# A helical minibinder for 4a-hydroxytetrahydrobiopterin dehydratase

The target was 4a-hydroxytetrahydrobiopterin dehydratase from Komagataella phaffii: MKLTPSQLRTLPQALPKWKIIDNQLHRTLKFQSFEDTWGFLTKLAMRSHLMKHHPKIINCYTDVDIYLTTHDENGITELDTRLAKRIDKYVAE

The starting design was a 94-residue minibinder: SDNPAEVEELVKFWLRMLKAETKAIVEASGNKEIARLGAEAVKEMTALVEKFLKEPSNGEPQEDRTDRILSEVLRVFVNFMKAARGILEAEAAQ

In silico complex, binder last:
Amino acid sequence: MKLTPSQLRTLPQALPKWKIIDNQLHRTLKFQSFEDTWGFLTKLAMRSHLMKHHPKIINCYTDVDIYLTTHDENGITELDTRLAKRIDKYVAE
Amino acid sequence: SDNPAEVEELVKFWLRMLKAETKAIVEASGNKEIARLGAEAVKEMTALVEKFLKEPSNGEPQEDRTDRILSEVLRVFVNFMKAARGILEAEAAQ
Repeated sequence: MKLTPSQLRTLPQALPKWKIIDNQLHRTLKFQSFEDTWGFLTKLAMRSHLMKHHPKIINCYTDVDIYLTTHDENGITELDTRLAKRIDKYVAE
Repeated sequence: SDNPAEVEELVKFWLRMLKAETKAIVEASGNKEIARLGAEAVKEMTALVEKFLKEPSNGEPQEDRTDRILSEVLRVFVNFMKAARGILEAEAAQ
């Protein structure tokens, strides 16, 4: 479900590594190696499939940009924030 | 919450895909040590998935259990890729 104005206001504290740009959550990542990048992207693909919620991903070698939004809701939803938290966990591993 | 049937299908598909990728890396390298490491990686990934499919979550949250098997299998494959790259780089330096 689409976030309330209150939830949007607290979002920077809940997801400090993400920026809110154009009704989307955006995170930029740089990995140490191609293998680490591949591993991350593969795990993200599997998690996205299981959640039936897919981010926009732009990858060039070890650089990754991830955008999260829910087009049907025209904004950021709880599915987006749940996936963002999982991504943060994967990056921290 | 993750659907157990969908997780099982995904993990089995993922194992097949990783085995195929391991084979492709081994064939492209033409290197006997990389072939040995690939066989060991396939054996380990297969054992992890077989164990996962046979064991209940035992109280672990479904999504965390799923993330754990994905991470365990991925660690094996990523380590194989890094080892293969290291061998090829060492050969190129000789």

The site ran along a target helix, from acidic E35 and D36, past a largely nonpolar stretch around T42, M46 and L50, to basic R47 and K52. A second target helix contributed R86 and Y90. The binder laid its first and third helices across this surface.

All structures and outcomes here were computed, and none was checked by experiment. Every change refers to the binder, and each candidate was compared with the working design, the best one up to that point.

## The middle of the site and its flanks

The first candidate was V42T/L70F. Binder V42 had no persistent target contact, while L70 lay against the target's K43 and M46. The pair probably left the binder holding the target more tightly, and it became the working design. F70 touched target M46 and L50, and binder E63 settled against target R47. The larger ring may have covered the nonpolar patch better, though its effect was not separated from that of V42T.

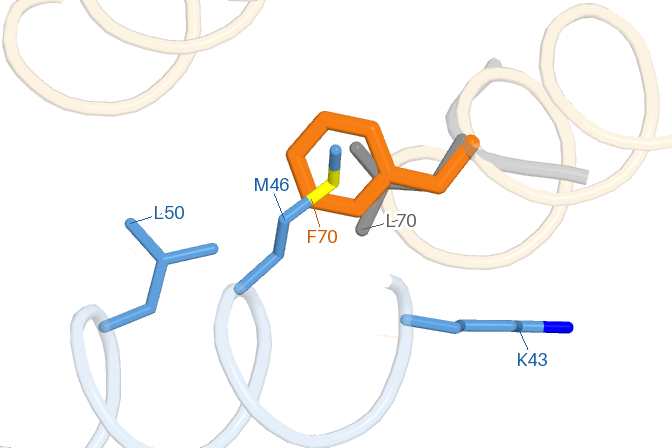
L70F is shown with the old side chain in gray, the new one in orange, and target K43, M46 and L50 in blue. Here and below, any dashes link polar atoms that lie close in one sampled model; a bond that most other predictions lack is treated as absent in the text.

In S71Q/R85E, the original serine hydrogen-bonded to target K43 and E93, and the arginine formed a salt bridge with target E35. The prediction was that these changes weakened binding greatly. The binder could no longer be placed reliably. A glutamate facing E35 would be expected to repel it, and glutamine may have been too long for the serine's bonds.

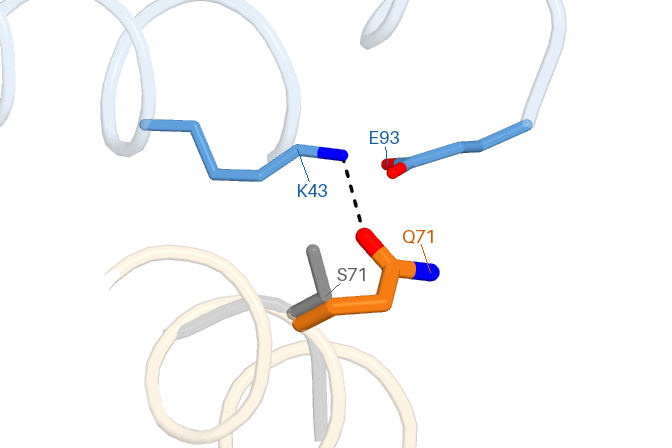
S71Q is shown with target K43 and E93.

W14L/E21I replaced a tryptophan resting on target T42 and M46 and a glutamate with no lasting target contact. Computed against the working design, the outcome was positive for binding, and both changes were kept. L14 only grazed T42 and M46, I21 stayed clear of the target, and binder L18, F77 and M81 all lost contact with target W38. These thinner contacts did not explain the gain.

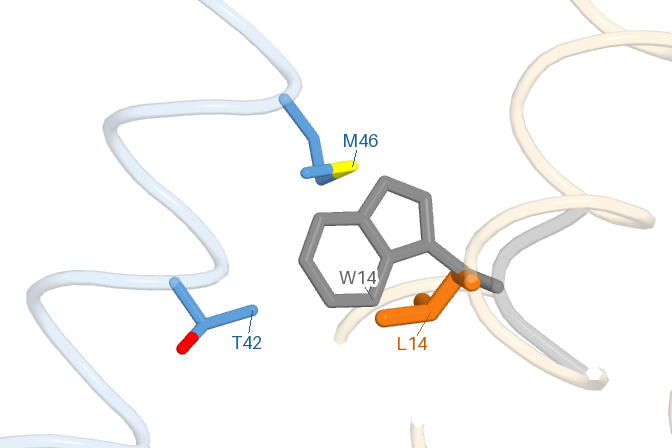
W14L is shown with target T42 and M46.

F70H/L74Y altered two central residues: F70 lay across target K43, M46 and L50, and L74 against T42 and K43. This variant was predicted to bind far worse. H70 hydrogen-bonded to target T42 and the K43 backbone but left L50, while Y74 bonded to the backbone of target E35 and G39. Binder K82 also lost its salt bridge to target D36. Burying polar groups means stripping away their water, and the new bonds may not have repaid that cost.

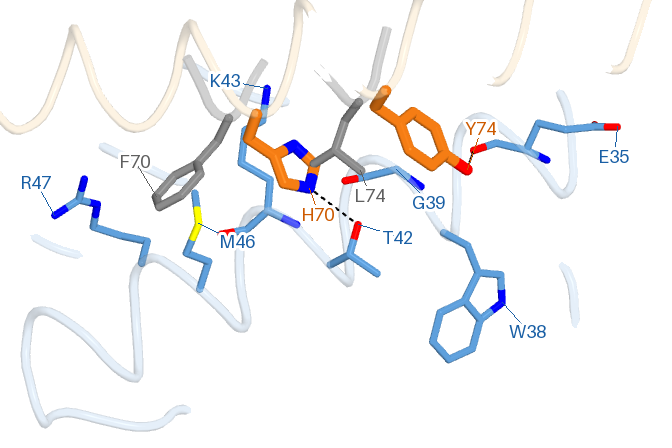
F70H and L74Y are shown with target residues including E35, G39, T42, K43 and M46.

## The two ends of the target helix

In L14M/K82N, the leucine had only brushed target T42 and M46, whereas the lysine lay against target E35 and paired with D36. In the model, the changes left the binder holding on much less tightly. M14 reached M46, and N82 still touched E35 but could not form the salt bridge. Losing a positive charge beside two acids was a plausible cause.

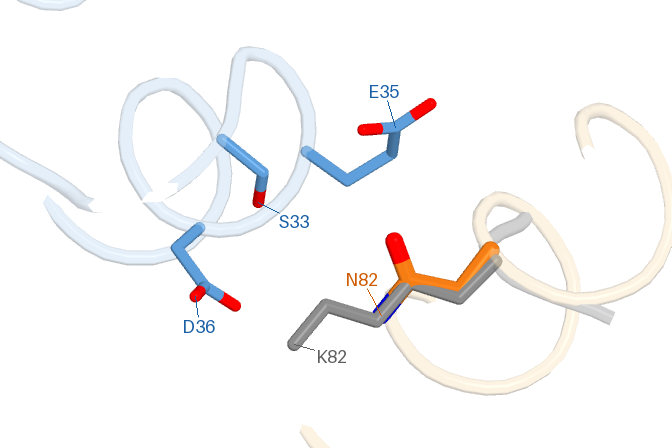
K82N is shown with target S33, E35 and D36.

E6L/V78A replaced a glutamate paired with target K52 and a valine resting on target E35. My reading of the prediction is that this weakened binding. L6 lay against target H49 and L50, and binder F13 reached target M46, but A78 scarcely met E35 and binder R85 no longer rested against it. The added nonpolar contact apparently did not offset the losses at both ends.

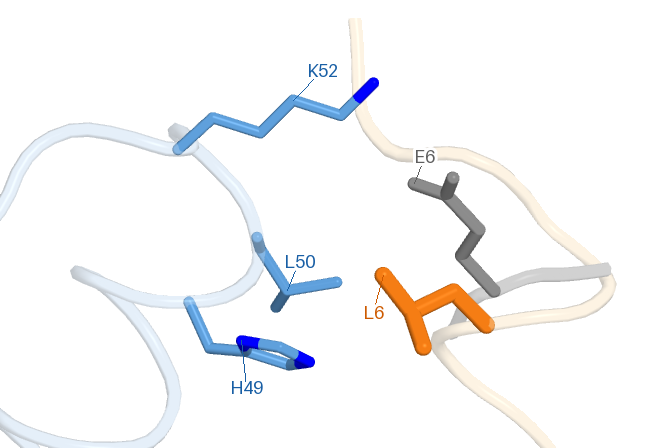
E6L is shown with target H49, L50 and K52.

L14M/K82R again changed the leucine near target T42 and M46 and the lysine on target E35 and D36. Against the working design, the computed outcome was negative for binding. M14 met M46, and R82 kept the D36 salt bridge but no longer lay on E35. Since L14M/K82N shared the methionine and fared far worse, a positive charge at binder position 82 probably limited the damage.

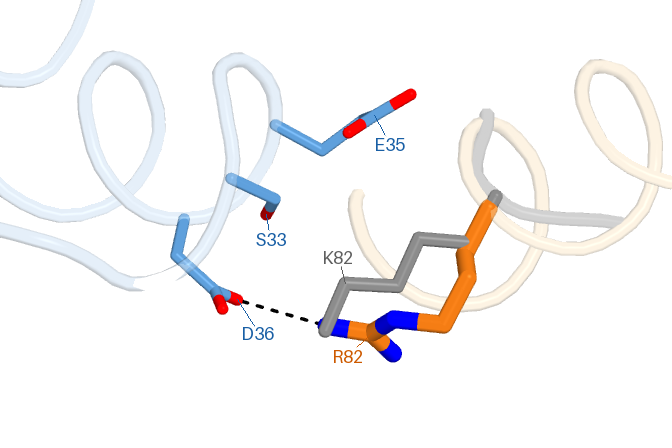
K82R is shown with target S33, E35 and D36.

K32A/F77H changed two residues without stable target contacts. The variant was expected to bind about equally well and was not kept. H77 and binder M81 both met target W38, while binder D67 stopped resting against target R86. Contact with W38 seemed to offer little, consistent with its loss in an earlier, improved candidate.

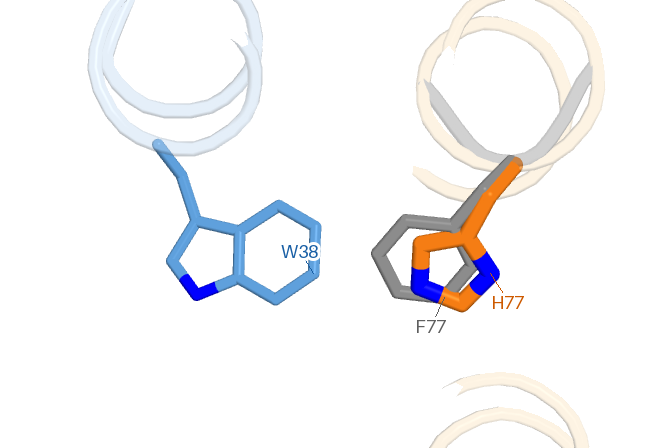
F77H is shown with target W38.

E6K/L74Q reversed the charge that paired with target K52 and replaced the leucine on target T42 and K43. As modelled, this left the binder attached much less tightly. K6 merely skimmed target L50, while Q74 touched T42 and hydrogen-bonded to the target's G39 backbone. Either the lost salt bridge or a polar group in the middle of the interface could have been responsible.

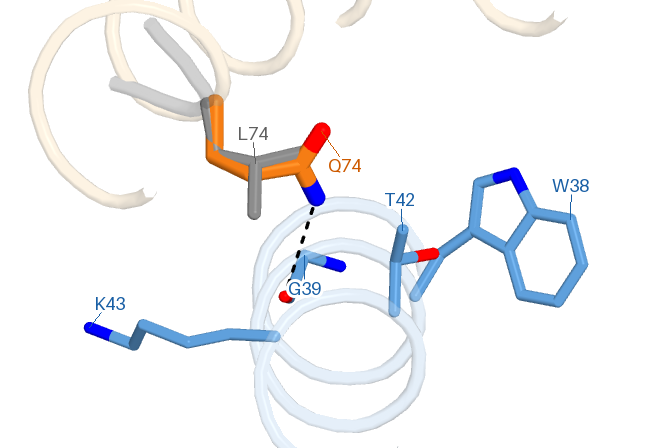
L74Q is shown with target W38, G39, T42 and K43.

## The periphery and the long binding face

T22V/N58G changed a threonine in the binder's first helix and an asparagine in a loop, neither in regular contact with the target. The prediction was that binding stayed about the same, so the working design stood. Neither new residue engaged the target, which fitted that result.

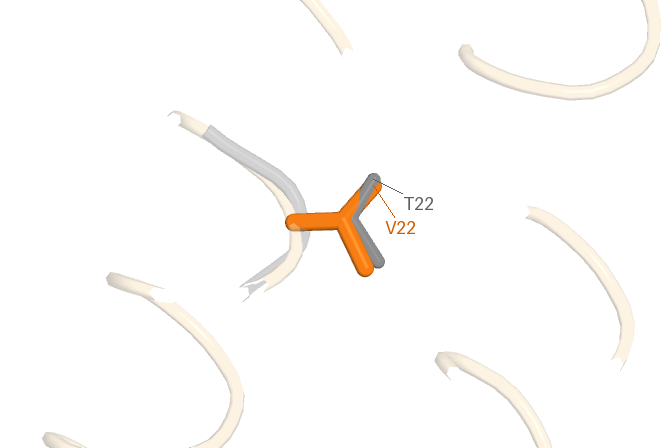
T22V is shown, with no target residue near enough to draw.

F70S/R85W replaced the ring covering target K43, M46 and L50 and the arginine paired with target E35. The computed outcome was strongly negative for binding, and no dependable arrangement of the complex emerged. Serine presumably left the central patch uncovered, while tryptophan offered E35 no countercharge.

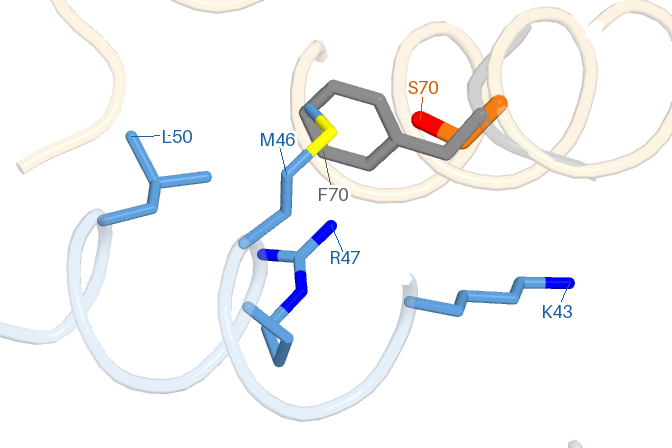
F70S is shown with target K43, M46, R47 and L50.

In L14I/R85V, the leucine had lightly touched target T42 and M46, and the arginine had bridged to target E35. This variant was predicted to bind far worse, and its position on the target was uncertain. Besides removing the salt bridge, it put two beta-branched residues into helices, where they tend to be less favorable.

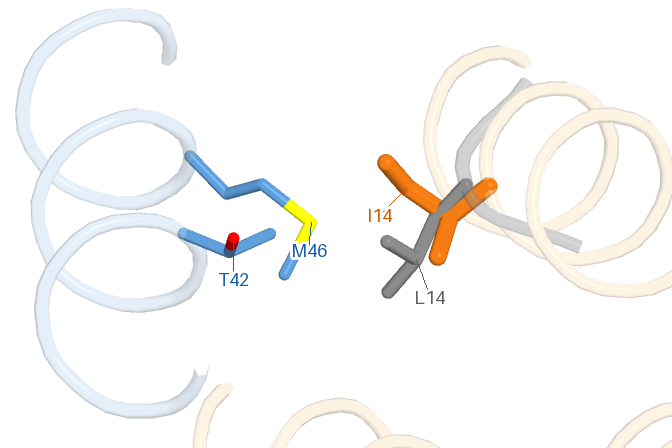
L14I is shown with target T42 and M46.

T66W/S71Y replaced a threonine at the edge of target R47 and L50 and the serine bonded to target K43 and E93. The changes probably left the binder gripping much less tightly, according to the model, which found no convincing placement for it. I suspect there was too little room for one or both aromatic rings.

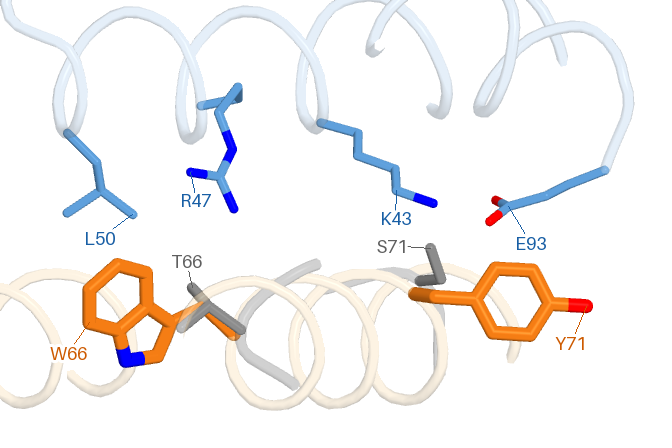
S71Y and T66W are shown with target K43, R47, L50 and E93.

## The basic patch and the edges of the site

E63I/R85Y changed a glutamate that touched target R47 and hydrogen-bonded to it through the backbone, along with the arginine paired with target E35. The calculation suggested that this weakened binding sharply. I63 kept the backbone bond and lay against target R47 and R86, but Y85 hardly reached E35. With the position 63 contacts preserved, the missing salt bridge was the likelier cause.

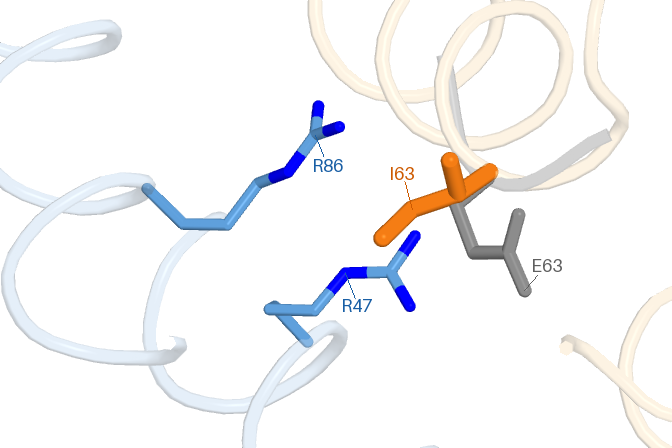
E63I is shown with target R47 and R86.

E6N/R85L replaced the salt-bridge partners of target K52 and E35. Compared with the working design, the computed outcome was heavily negative for binding. N6 just brushed target L50, and L85 just brushed E35. The binder had apparently given up a charged anchor at each end.

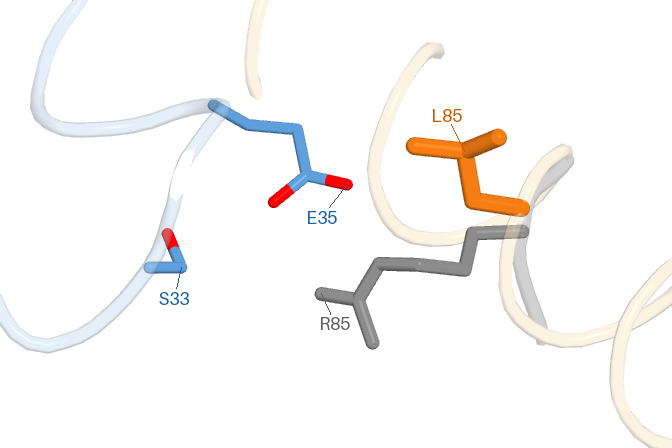
R85L is shown with target S33 and E35.

In L10N/E63L, the leucine had sat against target M46, H49 and L50, and the glutamate against target R47. The variant was expected to bind worse. N10 kept M46 and L50 but lost H49, while L63 retained the backbone bond to R47 and also touched target R86. A polar amide probably suited the nonpolar patch less well than leucine, although the two changes were not tested separately.

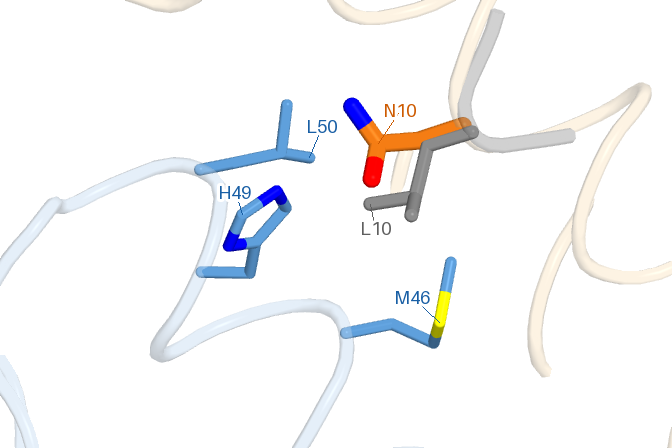
L10N is shown with target M46, H49 and L50.

Q62P/L88E changed residues near opposite ends of the binder's third helix, neither in sustained contact with the target. In the prediction, this left the binder holding the target more tightly, and it became the working design. Neither new residue engaged the target, and binder D67 no longer rested against target R86, though their salt bridge remained. The contacts did not explain the gain; proline may have steadied the start of the helix, or glutamate may have suited an exposed position.

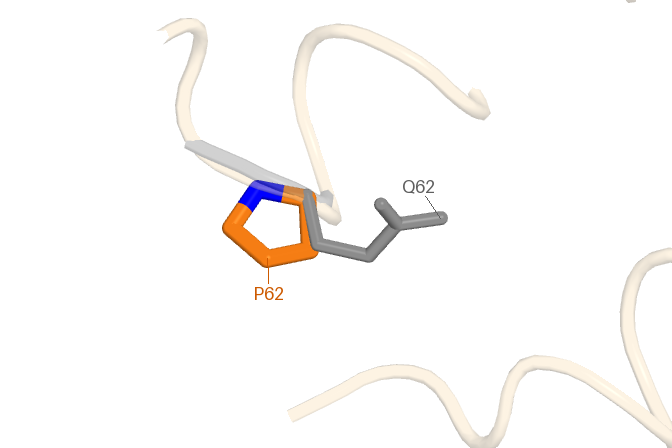
Q62P is shown, with no target residue near enough to draw.

D67E/V78E changed an aspartate that bridged to target R47 and R86 and hydrogen-bonded to Y90, together with the valine on target E35. The model indicated that this weakened binding greatly, and it gave no trustworthy pose. The longer side chain at position 67 may have upset a closely fitted network, while E78 would have put a negative charge beside E35.

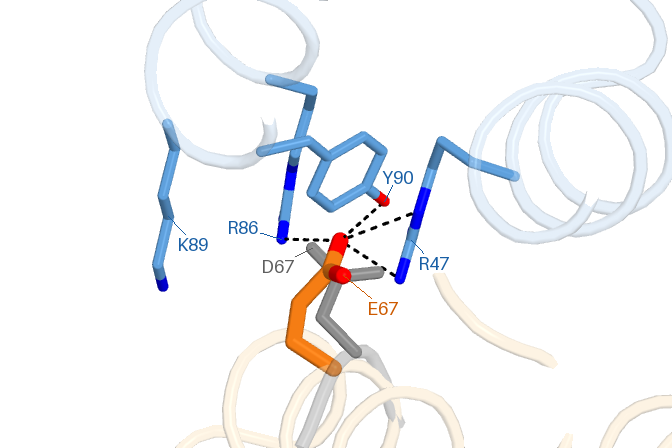
D67E is shown with target R47, R86, K89 and Y90.

## The whole interface

The best design carried W14L/E21I/V42T/Q62P/L70F/L88E. It was predicted to bind far better than the starting design, with a confidently modelled interface.

Its sequence was: SDNPAEVEELVKFLLRMLKAITKAIVEASGNKEIARLGAEATKEMTALVEKFLKEPSNGEPPEDRTDRIFSEVLRVFVNFMKAARGIEEAEAAQ

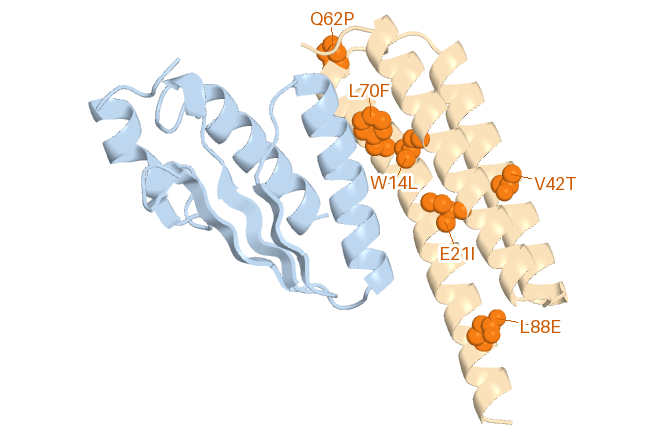
The final complex is shown with the target in pale blue, the binder in pale orange, and side chains that differ from the start as orange spheres.

The predictions favored a nonpolar center held between charged ends. In the center, binder V7, L10, F70 and L74 covered the target from T42 to L50, with a small hydrogen-bonding serine at position 71. At the target's acidic end, they favored binder K82 and R85 facing D36 and E35, with nonpolar V78 alongside. At the basic end, they favored binder E6 opposite target K52 and binder D67 among target R47, R86 and Y90. Binder D2 and D64 added salt bridges there but were never varied.

The predictions went against candidates with polar residues at binder positions 10, 70 or 74, a larger residue at 71, or any replacement of E6 or R85. Because changes came in pairs, these preferences remain inferences. Extra contacts did not reliably help, and the predicted gains came with the main charge pairs and the nonpolar center intact.